The target is bacterial large ribosomal subunit protein uL29.

Target sequence: MKTKEMRDMTNAELDQRLAELKGELFNLRFQLATGQLENPLRIRNVRKDIARAKTIIRENELKQARA

Starting antibody Fv, with VH and VL each numbered sequentially: VH: EVQLVQSGAEVKKPGESLKISCKGSGYTFTNYLIGWVRQMPGKGLEWMGDIVFRMSFPTYSEKFKVQVTISADKSISTAYLQWSSLKASDTAMYYCAREVYSKGSGPVFYIDYWGQGTLVTVSS VL: DIVMTQTPLSLSVTPGQPASISCRSSQSLLDSNGNNYLHWYLQKPGQSPQLLIYKASTRASGVPDRFSGSGSGTDFTLKISRVEAEDVGVYYCSQGYDLPFTFGQGTKVEIK

Predicted structure:
Amino acid sequence: MKTKEMRDMTNAELDQRLAELKGELFNLRFQLATGQLENPLRIRNVRKDIARAKTIIRENELKQARA
Amino acid sequence: EVQLVQSGAEVKKPGESLKISCKGSGYTFTNYLIGWVRQMPGKGLEWMGDIVFRMSFPTYSEKFKVQVTISADKSISTAYLQWSSLKASDTAMYYCAREVYSKGSGPVFYIDYWGQGTLVTVSS
Amino acid sequence: DIVMTQTPLSLSVTPGQPASISCRSSQSLLDSNGNNYLHWYLQKPGQSPQLLIYKASTRASGVPDRFSGSGSGTDFTLKISRVEAEDVGVYYCSQGYDLPFTFGQGTKVEIK
Repeated sequence: MKTKEMRDMTNAELDQRLAELKGELFNLRFQLATGQLENPLRIRNVRKDIARAKTIIRENELKQARA
Repeated sequence: EVQLVQSGAEVKKPGESLKISCKGSGYTFTNYLIGWVRQMPGKGLEWMGDIVFRMSFPTYSEKFKVQVTISADKSISTAYLQWSSLKASDTAMYYCAREVYSKGSGPVFYIDYWGQGTLVTVSS
Repeated sequence: DIVMTQTPLSLSVTPGQPASISCRSSQSLLDSNGNNYLHWYLQKPGQSPQLLIYKASTRASGVPDRFSGSGSGTDFTLKISRVEAEDVGVYYCSQGYDLPFTFGQGTKVEIK
């Protein structure tokens, strides 16, 4: 998901997306450990999306505190 | 029975390198990783990072990312924690830990077995 | 990082009496499948930690039933129904919800 698409989401929607990404991350770590996954690139991409979503949530909270 | 056996205590000077080990036995590689946990004298527990043996794929806590190297030799079921240049602030007990990820509707992480600990003392 | 806060930090208990330890997380540890990624460990004097409770309420193998865990989301409790001498040590809660994994400060339990 692109950063622009995340900025159009509410924090409730972003929280749901974060839960999905965290679940995916832990499944991918399990798959890598068991040999079901051969390439860790997907793990790196999921981590980036998690970081982007958390940043946007924090920015939105700061905007709400000022309003 | 599951065992994690760590290398013995170390007494070092600042600037020296060190590599400590954690050898696992009595288990299969499915659903498990090996983590490292630091306990500074008189303090609590800090997760440093872990490693997937099969791929030698480490994950680090950001606090420790540039301070240590986590590695593995899967052929002998052994994980390593390594410093290139020790500091006095590295004095601590270091535990290895077997991490559990269960298959199902969502993997669950916890530590089910701990090594006996390796005391590292760094003093001038 | 998820901050784990334990209360009390120290607890002195008469043998045979109950004990209760609270653990609070800075964000929810409950996933959409109903799993709470909250775990309890005991570090007895001079020993490495050992698993007591995982997923908030499930006792690890070999752990006596006087140990129980409860709670969900951000507030969790470990109870010891009747404290015995072998229960002394430092109790840690831990979250496995998000990287980096984090521990509470520890609660030292000792006998009066």

All structures and binding effects described here are computed predictions, not experimental measurements.

The first variant, VH R54Q+F57Q, is a poorer predicted binder than the starting design. In the starting CDR-H2, VH Arg54 hydrogen-bonds to the backbone of target Leu32 and Leu37 and lies against Gly35, while VH Phe57 covers target Leu32, Pro40 and Ile43. The variant has no reliable pose, so its contacts are unknown. Glutamine is shorter than arginine and more polar than phenylalanine, and either substitution could be responsible. The starting design remains the incumbent.

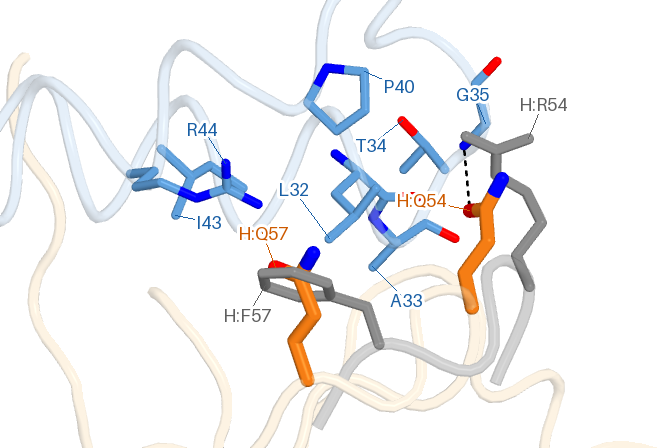
VH R54Q+F57Q near target Leu32, Gly35, Pro40 and Ile43, with old side chains in gray, new ones in orange and target residues in blue. Dashes in these pictures mark polar contacts in a single prediction; the text goes by what most predictions agree on, which may be fewer bonds.

VL Y37R+F101Y comes out ahead in the prediction and becomes the incumbent. In CDR-L1, VL Arg37 rests against target Phe26, as the tyrosine did. In CDR-L3, VL Tyr101 trades the phenylalanine's packing against Phe26 for a hydrogen bond to target Arg29, a natural role for the added hydroxyl. Elsewhere, VH Phe109 gains contact with target Phe30, and VH Pro107 loses target Asn27. This comparison cannot divide the credit between the substitutions.

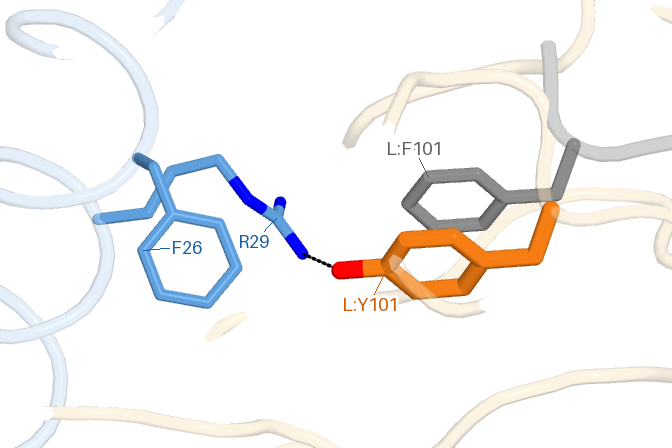
VL F101Y beside target Phe26 and Arg29.

VL D98E comes out level with the incumbent in the prediction and is not kept. Both acids at this CDR-L3 position lie against target Lys22 and form a salt bridge with it. VL Tyr101 picks up contact with target Phe26, but the longer acid brings no apparent net benefit here.

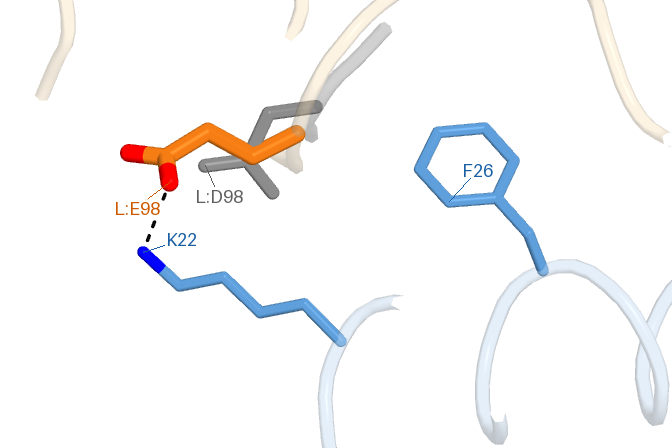
VL D98E with target Lys22 and Phe26.

VH Y101D falls behind in the prediction. The incumbent's CDR-H3 tyrosine sits against target Phe30 and Thr34, whereas the variant cannot be placed with confidence. A short, charged side chain is probably a poor replacement for a ring next to the nonpolar Phe30. VH Tyr101 stays.

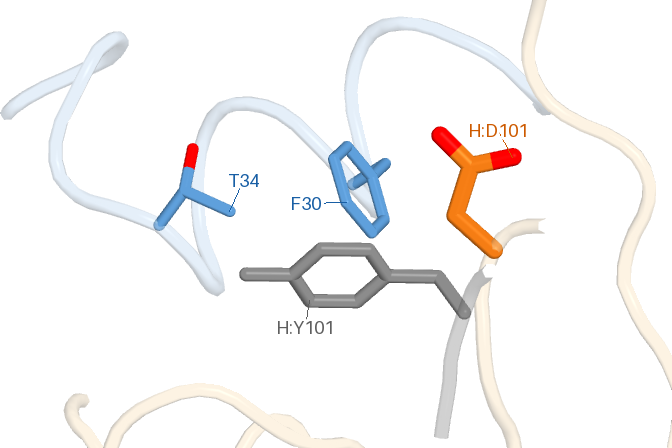
VH Y101D near target Phe30 and Thr34.

VH D50Q is a far poorer predicted binder. VH Asp50, in CDR-H2, forms a salt bridge with target Arg29, and no dependable pose emerges with glutamine. An amide can hydrogen-bond but cannot balance the arginine's charge, so loss of the ion pair is a likely cause.

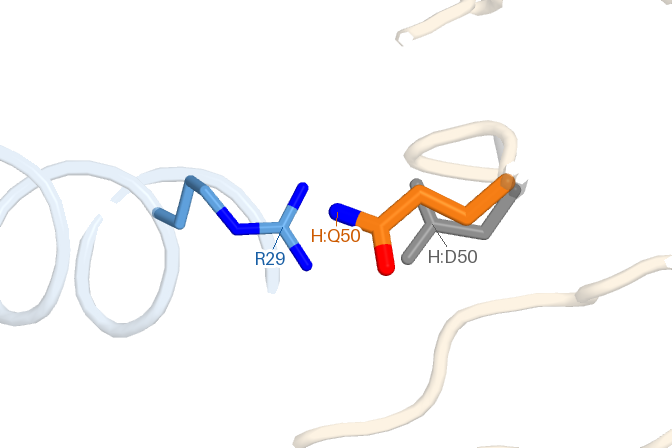
VH D50Q beside target Arg29, with the variant laid onto the incumbent's pose.

VH D50E also comes out behind in the prediction. Glutamate keeps the charge that pairs with target Arg29, yet the pose is again uncertain. Together, the substitutions at this position suggest that both charge and reach matter, with an extra methylene perhaps misplacing the carboxylate. The incumbent keeps VH Asp50.

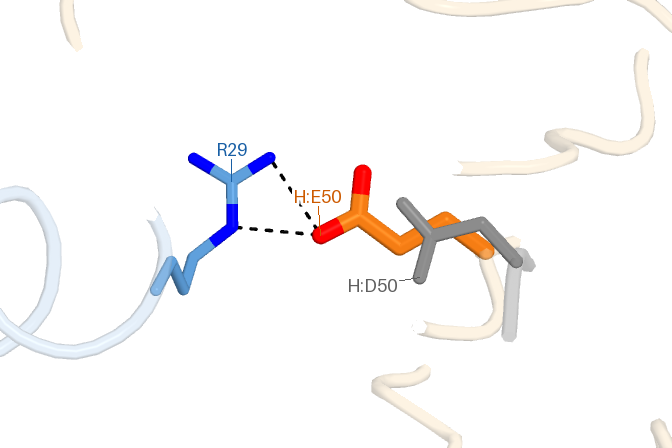
VH D50E beside target Arg29.

With VH L33F, the design is a better predicted binder and takes over as the incumbent. The CDR-H1 leucine only grazes target Arg29 and Ala33, while phenylalanine packs against both, plausibly filling space that leucine leaves open. Nearby, VH Arg54 shifts its backbone hydrogen bonding from target Leu32 and Leu37 to Ala33. It also gains contact with target Thr34, which VH Tyr101 gives up, and VH Pro107 regains target Asn27.

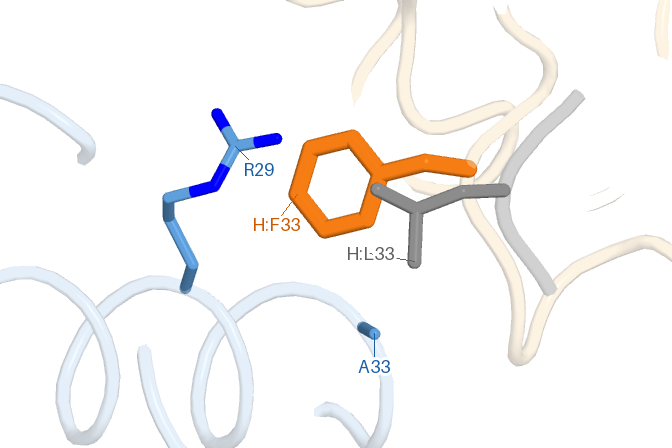
VH L33F with target Arg29 and Ala33.

VH R54K+G106N comes out far behind in the prediction. VH Arg54 hydrogen-bonds to the backbone of target Ala33 and lies along Thr34 and Gly35, but lysine merely brushes Gly35. In CDR-H3, VH Gly106 has marginal contact with target Asn27, and asparagine finds no steady partner. VL Leu99 also loses target Phe26. The contacts suggest that positive charge alone cannot replace the flat, hydrogen-bonding guanidinium group, although removing glycine could also strain its loop. Neither substitution is kept.

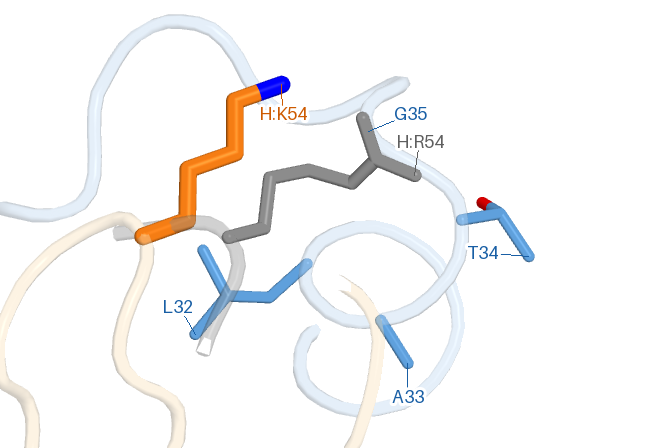
VH R54K alongside target Leu32, Ala33, Thr34 and Gly35.

VL D98E, now in the background containing VH Phe33, is a better predicted binder and joins the incumbent. Here aspartate and glutamate both lie against target Lys22 and form salt bridges with Lys22 and Lys54, so the contacts do not explain the gain. Extra reach may help when the acid is shared between these lysines, whereas it engaged only Lys22 in the earlier comparison.

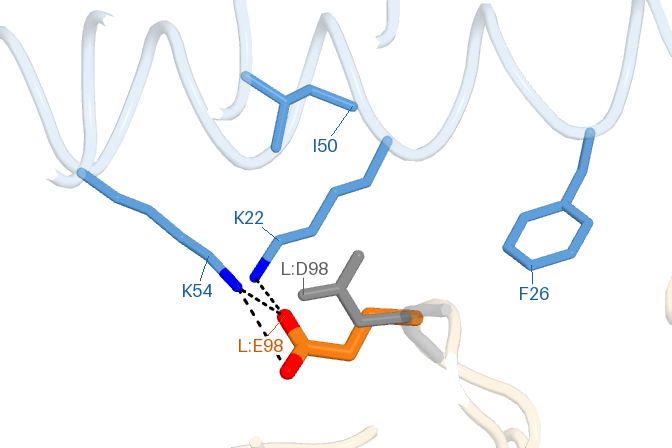
VL D98E among target Lys22, Phe26, Ile50 and Lys54.

The reversion VL R37Y is a far poorer predicted binder. By now VL Arg37 hardly touches target Phe26, and tyrosine restores packing there. VH Pro107 moves from target Asn27 to Phe26, while VH Arg54 loses target Thr34 and VH Met55 loses target Glu38. This isolates VL Arg37 as valuable in the incumbent, though its own contact does not show why. The ring may shift the binder at a cost to other loops.

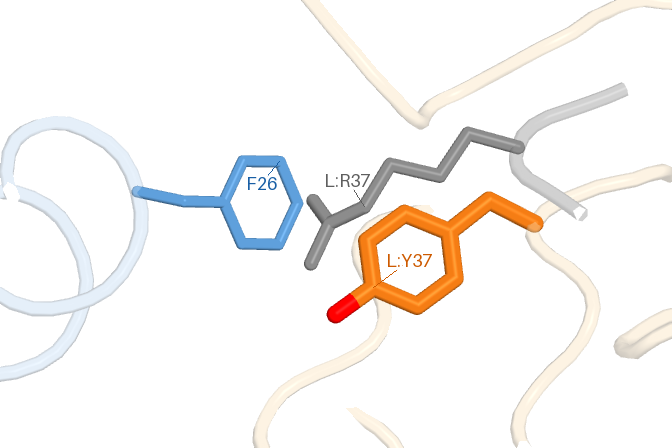
VL R37Y next to target Phe26.

VH M55L + VL Y97E lands far behind in the prediction. VH Met55, in CDR-H2, touches target Leu32, Glu38 and Pro40, and the branched leucine misses Pro40. VL Tyr97, in CDR-L3, lies against target Lys22, but glutamate forms no salt bridge with that lysine and only skims Phe26. VH Val52 loses target Ala33, and VH Arg54 leaves Ala33 and Thr34 for the backbone of Leu32 and Leu37. Lost packing at either substituted site could account for the result, and the incumbent stands.

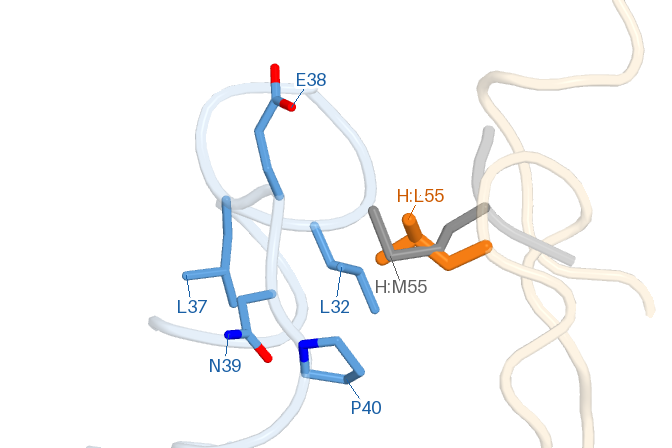
VH M55L near target Leu32, Glu38 and Pro40.

VL Q27D+R37Y is likewise a much poorer predicted binder. VL Gln27, in CDR-L1, hydrogen-bonds to target Lys22, while the shorter aspartate holds no steady contact despite its complementary charge. VL Tyr37 and VH Pro107 again settle against target Phe26, as VL Leu99 loses Phe26 and VH Phe109 loses target Arg29. Since VL R37Y is very costly alone, the effect of VL Q27D remains unresolved.

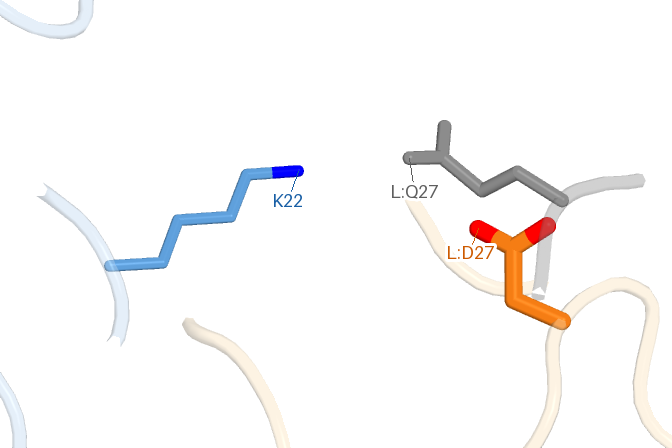
VL Q27D beside target Lys22.

For VH R54Y+P107L, the prediction puts the variant far behind the incumbent. VH Arg54 engages the target from Ala33 to Gly35, and VH Pro107, in CDR-H3, rests on target Asn27 and Phe30. The variant yields no trustworthy pose for comparison. Tyrosine may fail to reproduce arginine's backbone hydrogen bonding, and leucine may loosen a loop that proline constrains, but these effects cannot be separated.

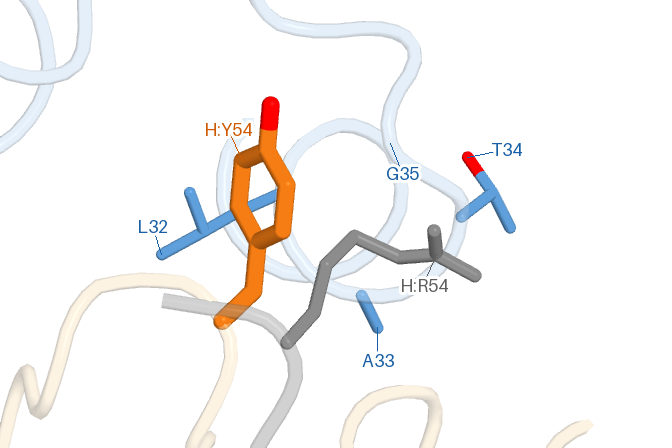
VH R54Y alongside target Leu32, Ala33, Thr34 and Gly35.

VH F33W is about equal to the incumbent as a predicted binder. Phenylalanine contacts target Arg29 and Ala33, whereas tryptophan contacts Arg29 and Leu32 and hydrogen-bonds to the Arg29 backbone. The site appears to accept either aromatic ring, with no net reward for the added hydrogen bond. VH Phe33 is retained.

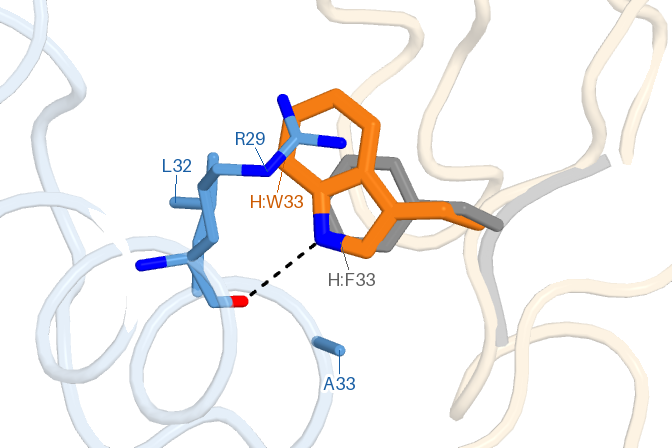
VH F33W with target Arg29, Leu32 and Ala33.

VL R37W comes out far behind in the prediction. Tryptophan lies against target Phe26, which arginine only grazes, but VH Thr59 loses its hydrogen bond to target Arg29, VH Met55 loses target Glu38, and VH Pro107 loses target Asn27. A new hydrogen bond from the VH Tyr60 backbone to target Arg47 evidently does not compensate. As with tyrosine, closer local packing seems to disturb the fit elsewhere.

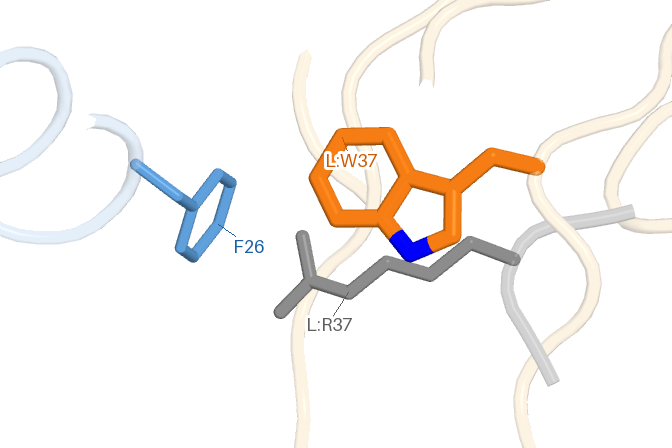
VL R37W next to target Phe26.

The best design overall carries VH L33F and VL Y37R+D98E+F101Y. It is a far better predicted binder than the start, and its interface is modelled with moderate confidence.

Final sequence: VH: EVQLVQSGAEVKKPGESLKISCKGSGYTFTNYFIGWVRQMPGKGLEWMGDIVFRMSFPTYSEKFKVQVTISADKSISTAYLQWSSLKASDTAMYYCAREVYSKGSGPVFYIDYWGQGTLVTVSS VL: DIVMTQTPLSLSVTPGQPASISCRSSQSLLDSNGNNRLHWYLQKPGQSPQLLIYKASTRASGVPDRFSGSGSGTDFTLKISRVEAEDVGVYYCSQGYELPYTFGQGTKVEIK

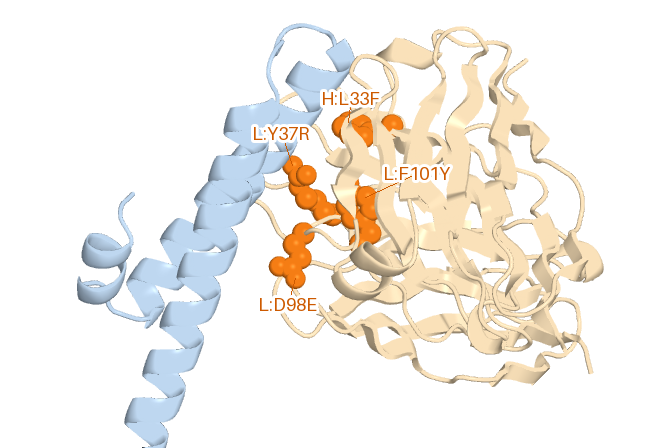
The whole final complex, with the target in pale blue, the binder in pale orange and the side chains that differ from the start as orange spheres.

The predictions favor a binder that surrounds target Arg29 with acids and rings. VH Asp50 and Glu99 supply salt bridges, VH Thr59 supplies a hydrogen bond, and VH position 33 does best with phenylalanine or tryptophan. Nearby, VH Tyr101, Pro107 and Phe109 join VL Leu99 and Tyr101 to cover target Phe26 and Phe30, although the benefit of VL Tyr101 is never tested alone.

Around the end of that target helix, the favored arrangement has VH Arg54 bonding to the backbone, with the nonpolar VH Val52, Met55 and Phe57 around target Leu32. Support for these comes from contacts and paired substitutions only. At target Lys22 and Lys54, the predictions favor glutamate at VL position 98 once VH Phe33 is present, with VL Gln27 and Tyr97 also meeting Lys22.

The clearest things to avoid are neutralizing or lengthening VH Asp50, replacing VH Tyr101 with aspartate, and exchanging VL Arg37 for tyrosine or tryptophan, which pack more closely against target Phe26 yet give far poorer predicted binding.